Notebook: Substitutions in a nanobody against a bacterial phosphotransferase-domain protein

The target was an aminoglycoside phosphotransferase domain-containing protein from bacteria; the chain used may be one domain of it. The binder was a nanobody, a single antibody domain that reaches its target mainly through three loops, CDR1, CDR2 and CDR3. Residues were numbered sequentially along each chain, not by an antibody scheme.

Target sequence: MIVRPPSADSFLALYNGRLQGMLTAELHAQTAAALPRECTWHLIHPQAQPTPTIEPLAGDVVHAQFLDLVAELAALHALHRGTGWTFVGEHGHEWLIKVFNPRQCGNGCGCYTPPVWRVYTTLCPSAAALAATAPPPPDPTLFATFSERARQFFHTGGAG
Starting binder sequence: QVQLAETGGGLVQPGGARTLSCAASESIASFFQVGWYRQAPGKPRELVAEIYKNGSTYYGDSLKGRFTISRDNAANTVNLQMNNLAPEDTALYYCNAFLVSPDSAAHYWGQGTQVTVSS

Predicted complex (target, then binder):
């Protein structure tokens, strides 16, 4: 696995795999210091219309944005013991970060899993893998509130 | 609430050296990281160097080998030693600190100190 070049399989495996929730501002900051900065990352916007978008980012920019994220989460009082909005995975020196937006949890949407707001990764997904990050269409048969389902999801400490 | 004050700027000859200091109203050892940034007129602010609470450092790409960041806990300062200065190093230099606790995180900025390398 490690000797293979980045591919759609490597991206989706990490994207859909077990990720660690950044449950405190301190863990967030410690993780920011561990992220590789002397390489190219990619920023994915899964909710972009009409399709998800991807752009390259320097590692220094990712580090700065990751610290800005924790500052914003703290200002929103969104960090509590057991509650995470940023989920991080690393395998074979490749990194992936899923970011969720607390402001989207107050809208009462009908989905069980909150939509992914941003993905930062050292992997370069194929067009098919990138498209697969798009949120599913709304399910009109769901009546459960988004905040109720999101609360259960985020308190398990994983995004999976 | 945290206050940062930069000192050490001024006029320097090309090839010269200068040390900037960033003093803080709180213990400098308590910050997760402290960094130096610079901005020339009409240009975006850029990273010069950072030092983390554990003592590790990071430098912007174009500045490696000429600049050194260090922390002086006794003086409660973070210092930037600049060597072999050139006119392109002319800028307003800012100190930034990132403070984090279990439920709080914020950046703090100083007012900046000007470094001018004569042409």
């Amino acid at each position: 696995m490690i000797v293979r070049p980045p591919s759609a399989d490597s991206f989706l495996a990490l994207y859909n795999g077990r990720l660690q929730g950044m449950l405190t501002a301190e863990l967030h900051a410690q993780t920011a210091a561990a992220l590789p900065r002397e390489c190219t990352w990619h920023l994915i916007h899964p909710q972009a219309q009409p399709t998800p978008t991807i752009e390259p980012l320097a590692g220094d920019v990712v580090h700065a944005q990751f610290l800005d994220l924790v500052a914003e989460l703290a200002a929103l009082h969104a960090l509590h013991r057991g509650t995470g909005w940023t989920f991080v995975g690393e395998h074979g020196h490749e990194w992936l970060i899923k970011v969720f937006n607390p402001r989207q949890c107050g809208n009462g949407c009908g989905c069980y899993t909150p939509p992914v707001w941003r993905v930062y990764t050292t992997l370069c997904p194929s067009a098919a893998a990138l498209a697969a990050t798009a949120p599913p269409p709304p399910d009109p048969t769901l009546f459960a509130t988004f905040s109720e389902r999101a609360r259960q999801f985020f308190h398990t400490g994983g995004a999976g | 609430q945290v206050q940062l004050a930069e000192t050490g700027g001024g006029l320097v000859q090309p090839g010269g050296a200068r040390t900037l200091s960033c003093a803080a109203s709180e213990s400098i050892a308590s910050f997760f990281q402290v960094g130096w940034y610079r901005q020339a007129p009409g240009k975006p602010r850029e990273l010069v160097a950072e030092i983390y609470k554990n003592g590790s450092t990071y430098y912007g790409d174009s500045l490696k080998g000429r600049f050194t960041i260090s922390r002086d806990n006794a003086a409660n300062t973070v210092n930037l030693q600049m060597n072999n200065l050139a006119p392109e190093d002319t800028a307003l230099y800012y100190c930034n600190a990132f403070l984090v606790s279990p439920d709080s995180a914020a950046h703090y900025w100083g007012q900046g100190t000007q470094v001018t390398v004569s042409s």

The site on the target was mostly helical and rich in alanine. A25, A29, A33, A64, L67, V70, A71 and A74 gave it a greasy, low-relief surface, while charged and polar groups (E26, R37, E38, D60, H63, D68, H80) lay among and around them. In the starting model, binder F32 (CDR1) lay against target A29 and Q30. In CDR2, binder E50 formed a salt bridge with R37, Y52 packed on A33 and hydrogen-bonded to R37 and H63, and Y58 packed on R37 and D60 with a hydrogen bond to D60. In CDR3, binder F98 covered L67 and V70, V100 met A25 and E26, P102 met E26, and A105 met V70.

Structures and binding changes alike were computed, by a model that judges predicted interfaces; nothing was measured. Each mutant was compared with the reference, the best design up to that point.

1. Consider A29→S, in CDR1, which was predicted to worsen binding. The reference was kept. Binder A29 had no steady contact with the target, and with serine there the model gave no interface it could trust. The substitution added a small polar hydroxyl, but the contacts did not explain the loss.

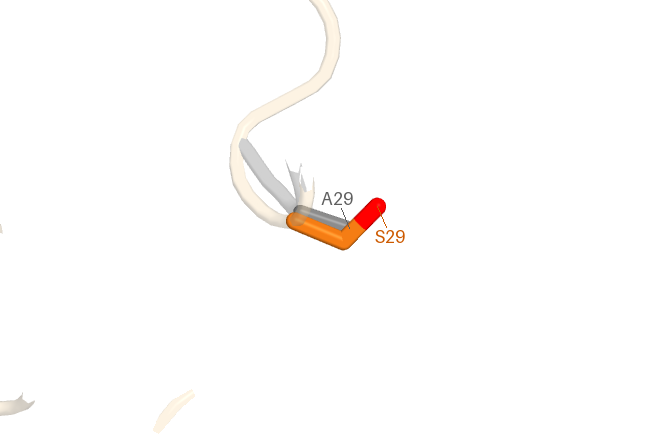
A29→S in close-up, with the old side chain in gray and the new one in orange, laid onto the earlier pose; target residues would be blue, but none is close enough to be drawn. Here and below, any dashes link polar atoms that lie close in one sampled model; only those that persist from model to model count as bonds in the text.

2. Incorporating F32→M, also in CDR1, was predicted to reduce affinity, so the reference stayed. Binder F32 had rested on target A29 and Q30; the methionine mutant had no reliably placed interface. Methionine is still greasy but has no aromatic ring, and losing that flat surface was the likely cost.

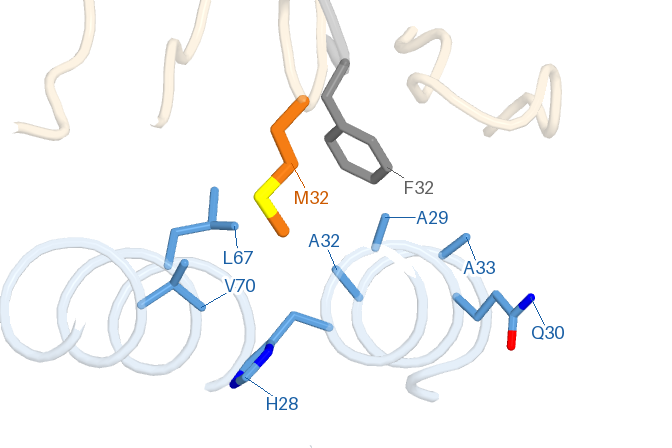
F32→M in close-up, with target residues H28, A29, Q30, A32, A33, L67 and V70.

3. Carrying S101→V, in CDR3, the binder was predicted to form a stronger interaction with the target than the reference did, and the mutant became the new reference. S101 had only grazed target A25 and E26, and V101 only grazed A74. The larger changes lay elsewhere, as the whole pose shifted: binder F32 gained H28 and V70 and Y52 gained A32, while Y58 lost its contacts with D60 and V100 lost A25. Swapping a polar side chain for a greasy one suited an alanine-rich surface, but how that moved the pose was unclear.

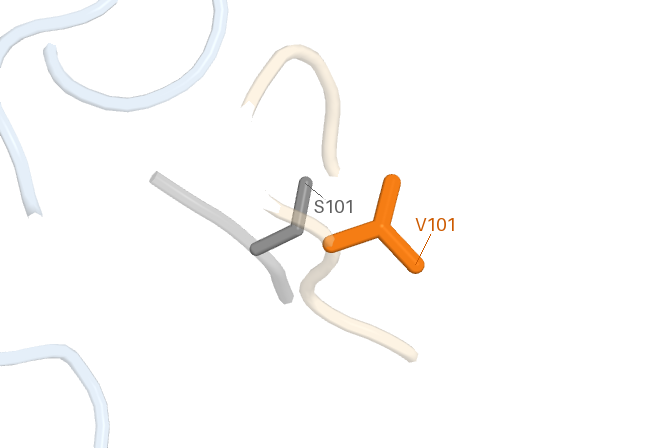
S101→V in close-up, with the old binder laid onto the new pose; no target residue is close enough to be drawn.

4. Consider P102→E, in CDR3, which was predicted to worsen binding; the reference did not change. In the shifted pose P102 was only lightly in touch with target A74, H77 and H80, and E102 had no steady contact at all. The substitution brought in a negative charge that found no partner, though contacts this slight explained little.

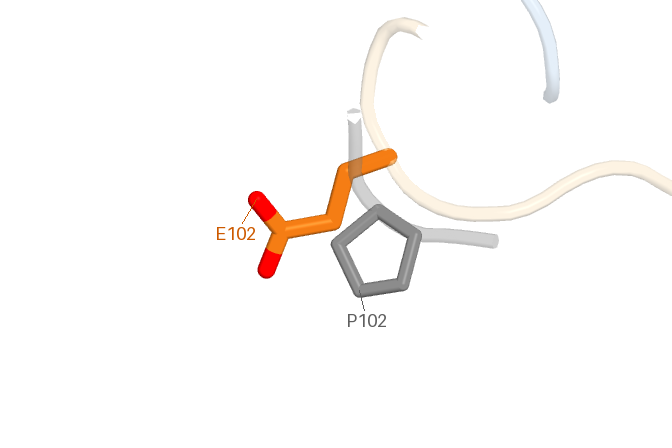
P102→E in close-up, with the old binder laid onto the new pose; no target residue is close enough to be drawn.

5. Incorporating F32→M was tried again, now on the S101→V background, and was again predicted to reduce affinity. The reference was retained. Here binder F32 touched target H28, A29, A32, L67 and V70, whereas M32 kept only A29 and L67. This time the interface was modelled clearly, and the narrower, non-aromatic side chain probably covered less of the greasy surface.

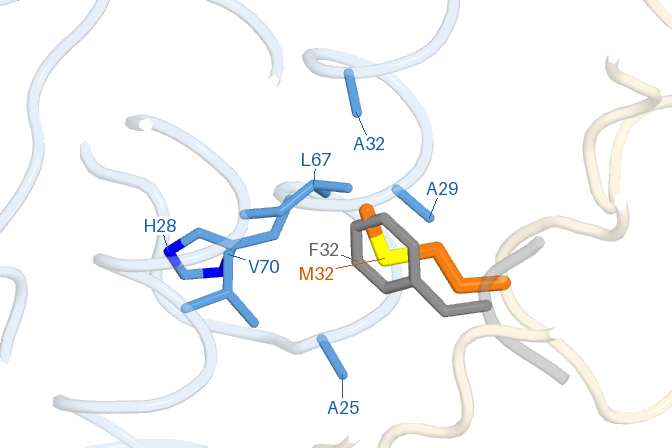
F32→M in close-up on the newer reference, with target residues A25, H28, A29, A32, L67 and V70.

6. Carrying F98→G, in CDR3, the binder was predicted to form a far weaker interaction than the reference, which therefore stood. F98 had packed on target L67 and V70. Glycine has no side chain to put there, and no dependable interface was modelled. The loss of the whole greasy ring was the likely reason.

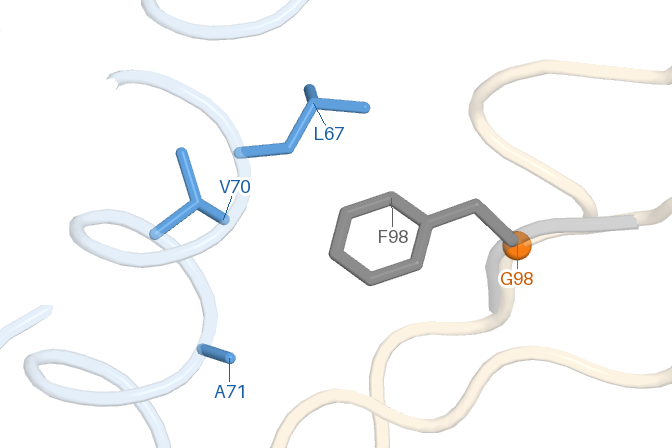
F98→G in close-up, laid onto the earlier pose, with target residues L67, V70 and A71.

7. Consider Y52→D, in CDR2, which was predicted to worsen binding greatly, leaving the reference in place. Y52 had packed on target A32 and A33 while hydrogen-bonding to R37 and H63. With D52, the model settled on no credible interface. Aspartate's charge might have suited R37, but it is small and has no ring to cover the alanines, which probably cost more.

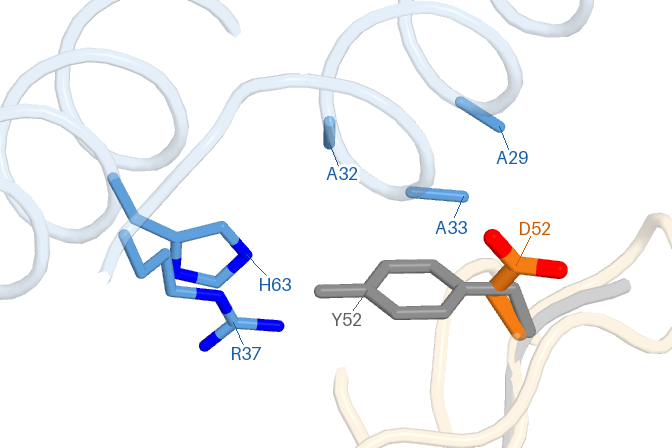
Y52→D in close-up, laid onto the earlier pose, with target residues A29, A32, A33, R37 and H63.

8. Incorporating F98→L was predicted to reduce affinity by a large margin, and the reference held. This was a gentler change than glycine at the same position, since leucine is also greasy. Even so, the packing of F98 on target L67 and V70 was not replaced by any interface the model trusted. Greasiness alone was apparently not enough; the size and flatness of the aromatic ring seemed to matter.

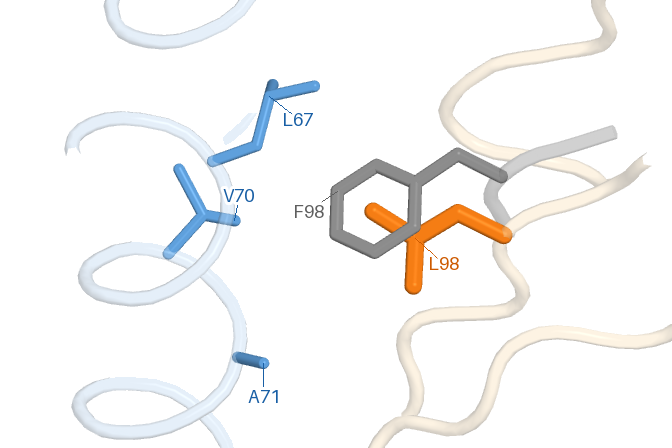
F98→L in close-up, with target residues L67, V70 and A71.

9. Carrying N54→L, in CDR2, the binder was predicted to bind far more weakly than the reference, which was kept. N54 had made only light contact with target E26 and Q30, and the leucine mutant had no interface that could be relied on. Both neighbors are polar, so a greasy side chain was probably a poor match, though such light contacts did not account for so large a drop.

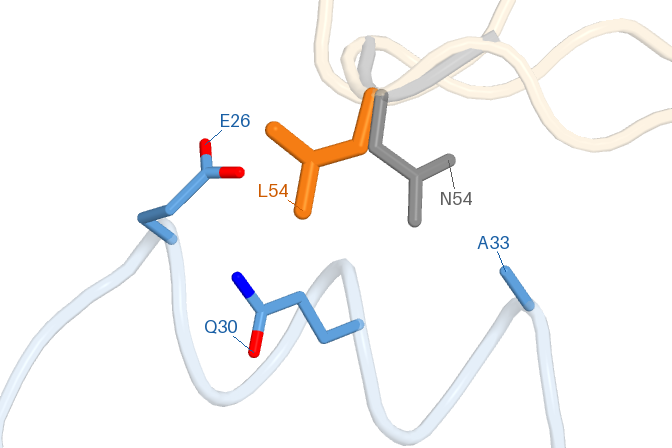
N54→L in close-up, laid onto the earlier pose, with target residues E26, Q30 and A33.

10. Consider Y58→R, in CDR2, which was predicted to worsen binding greatly; the reference was unchanged. Y58 packed on target R37 in this pose. Arginine would have set a second positive charge beside R37, and repulsion between the two was the likely problem. The model gave no firm interface for the mutant.

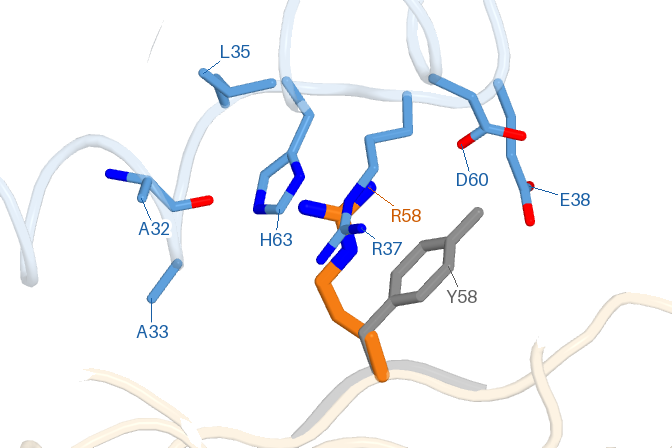
Y58→R in close-up, laid onto the earlier pose, with target residues A32, A33, L35, R37, E38, D60 and H63.

11. Incorporating E50→T, in CDR2, was predicted to reduce affinity severely, so the reference was not replaced. E50 had held target R37 in a salt bridge. Threonine is uncharged and cannot form one, and the predicted interface was no longer convincing. Leaving R37 without its opposite charge was the probable cause.

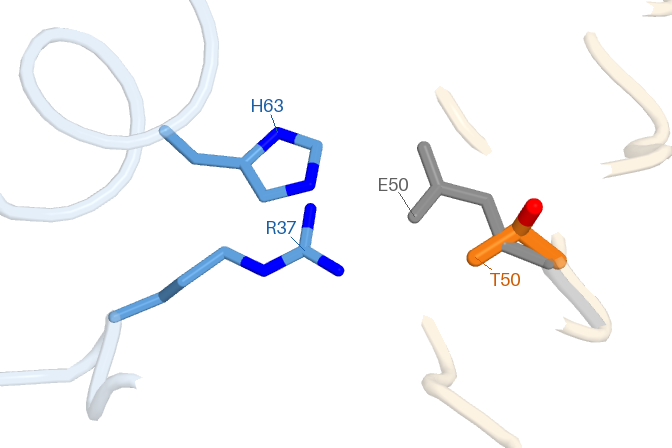
E50→T in close-up, laid onto the earlier pose, with target residues R37 and H63.

12. Carrying A105→M, in CDR3, the binder was predicted to form a much weaker interaction than the reference, which remained. The small A105 sat against target A71. Methionine is greasy too, so polarity was not the issue; its extra bulk probably did not fit this close contact. No trustworthy interface came out of the model.

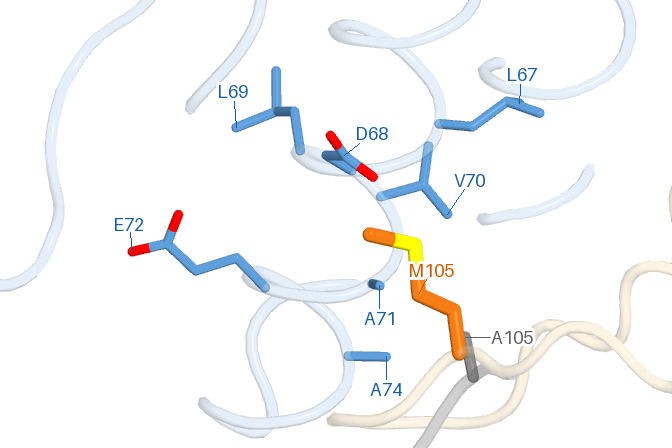
A105→M in close-up, laid onto the earlier pose, with target residues L67, D68, L69, V70, A71, E72 and A74.

13. Consider P102→V, which was predicted to leave binding about as it was, and the reference was kept. V102 stayed in the same light contact with target A74, H77 and H80 as P102 had. One modest, uncharged side chain had replaced another, in keeping with the small effect.

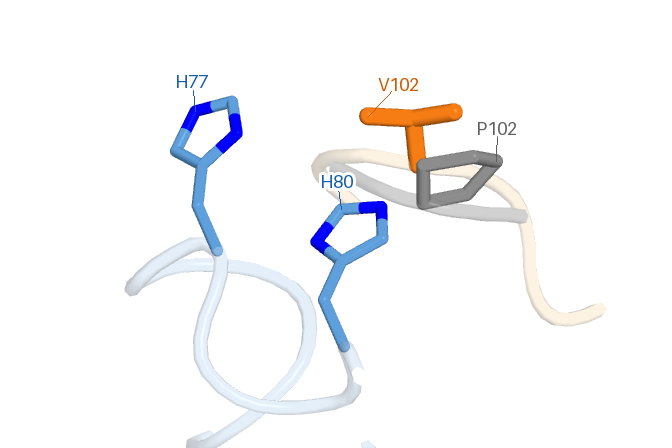
P102→V in close-up, with target residues H77 and H80.

14. Incorporating H107→R, late in CDR3, was predicted to boost affinity, and the mutant was carried forward as the new reference. H107 had only brushed target L67. R107 formed a salt bridge with D68, hydrogen-bonded to the backbone of A64, and packed on L67 and D68. The pose shifted again: Y58 regained its packing and hydrogen bond with D60, while F32 gained A33 but lost H28, A32 and L67. Pairing a positive charge with D68 was the likeliest benefit.

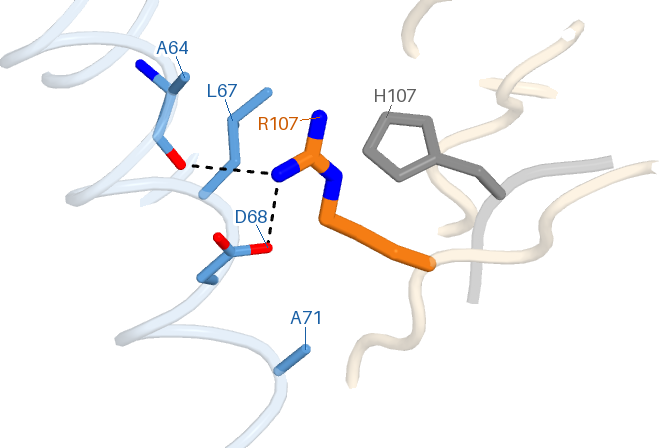
H107→R in close-up, with target residues A64, L67, D68 and A71.

15. Carrying P102→G, the binder was predicted to form an interaction that about matched that of the reference, which was left as it was. P102 no longer had a steady contact in the new pose, and G102 only skimmed target A25. Binder K64, in the framework beside CDR2, gained a salt bridge with target E38, yet the predicted affinity hardly moved. That contact was evidently not decisive by itself.

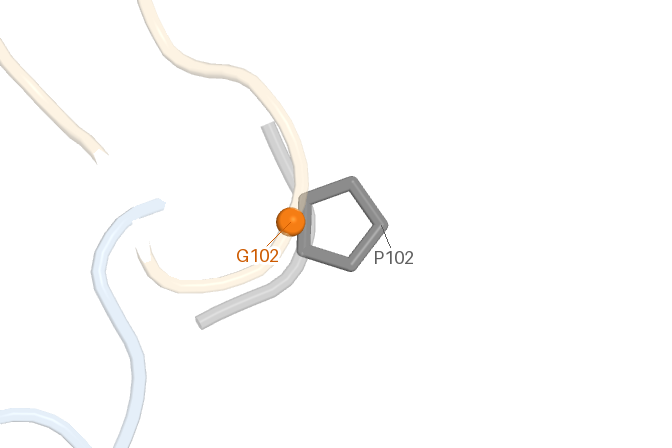
P102→G in close-up; no target residue is close enough to be drawn.

16. Consider A105→Y, which was predicted to worsen binding greatly, and the reference stayed. In the current pose A105 was lightly in contact with target A25, V70, A71 and A74. Tyrosine, like methionine before it, was much larger than alanine, and again no interface was modelled with confidence. Lack of room was the reading that fitted both mutants.

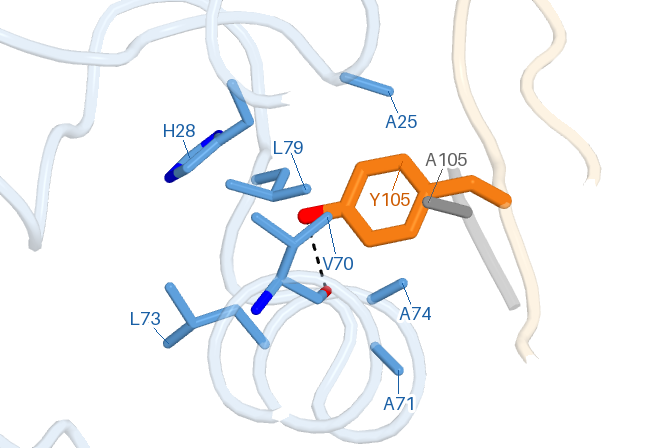
A105→Y in close-up, with target residues A25, H28, V70, A71, L73, A74 and L79.

17. Incorporating Q33→L, in CDR1, was predicted to boost affinity, and the mutant became the reference. Q33 had hydrogen-bonded to target H63; L33 gave that up for light contact with H63 and L67. The K64 salt bridge with E38 also appeared, but it had come without a gain in the P102→G mutant, so it was a weak explanation here. A greasy side chain near L67 may have suited the surface better than a polar one.

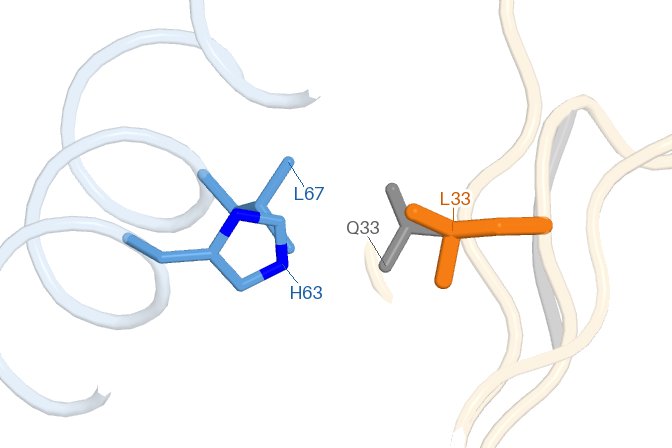
Q33→L in close-up, with target residues H63 and L67.

The last reference was the best design overall. It carried S101→V, H107→R and Q33→L, and was predicted to bind far better than the starting binder.

Best binder sequence: QVQLAETGGGLVQPGGARTLSCAASESIASFFLVGWYRQAPGKPRELVAEIYKNGSTYYGDSLKGRFTISRDNAANTVNLQMNNLAPEDTALYYCNAFLVVPDSAARYWGQGTQVTVSS

Its interface was modelled with confidence. F32 packed on target A29 and A33; F98 on A29, L67 and V70; V100 on A25 and E26. E50 held R37 in a salt bridge and hydrogen-bonded to H63, Y52 hydrogen-bonded to R37, and Y58 to D60. R107 paired with D68 and K64 with E38. One possible blemish was binder D61, which lay close to the like-charged E38.

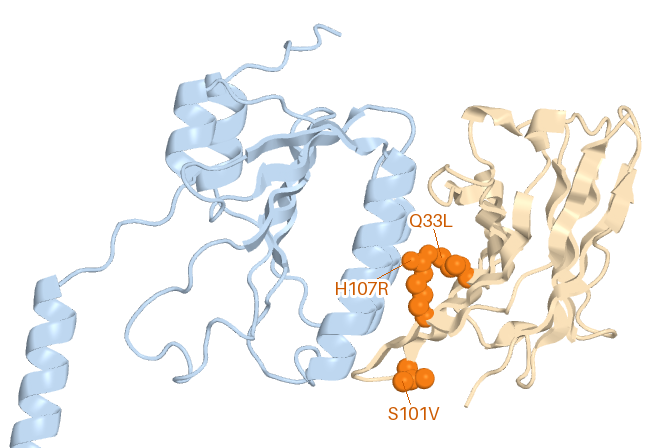
The whole complex, with the target in pale blue, the binder in pale orange, and the side chains that differ from the start as orange spheres.

What this target wants from a binder

The predictions favored broad aromatic side chains over the alanine-rich helices. Phenylalanine at 98 was the clearest case, since both glycine and leucine there were predicted to be far worse; phenylalanine at 32 was preferred to methionine on two backgrounds. Tyrosine at 52 and 58 combined packing with hydrogen bonds, and neither aspartate at 52 nor arginine at 58 was a workable substitute.

Charge had to match the target. Glutamate at 50 suited R37, and arginine at 107 suited D68. A positive charge at 58, beside R37, was best avoided.

Position 105 favored something as small as alanine, as both larger side chains failed badly. Position 102 accepted proline, valine or glycine, but not glutamate. Leucine at 33 and valine at 101 were favored over the polar originals, though the pose shift left the reason for the gain at 101 uncertain. Asparagine at 54 and alanine at 29 were better left alone, on the evidence of one replacement each and without a clear reason from their contacts.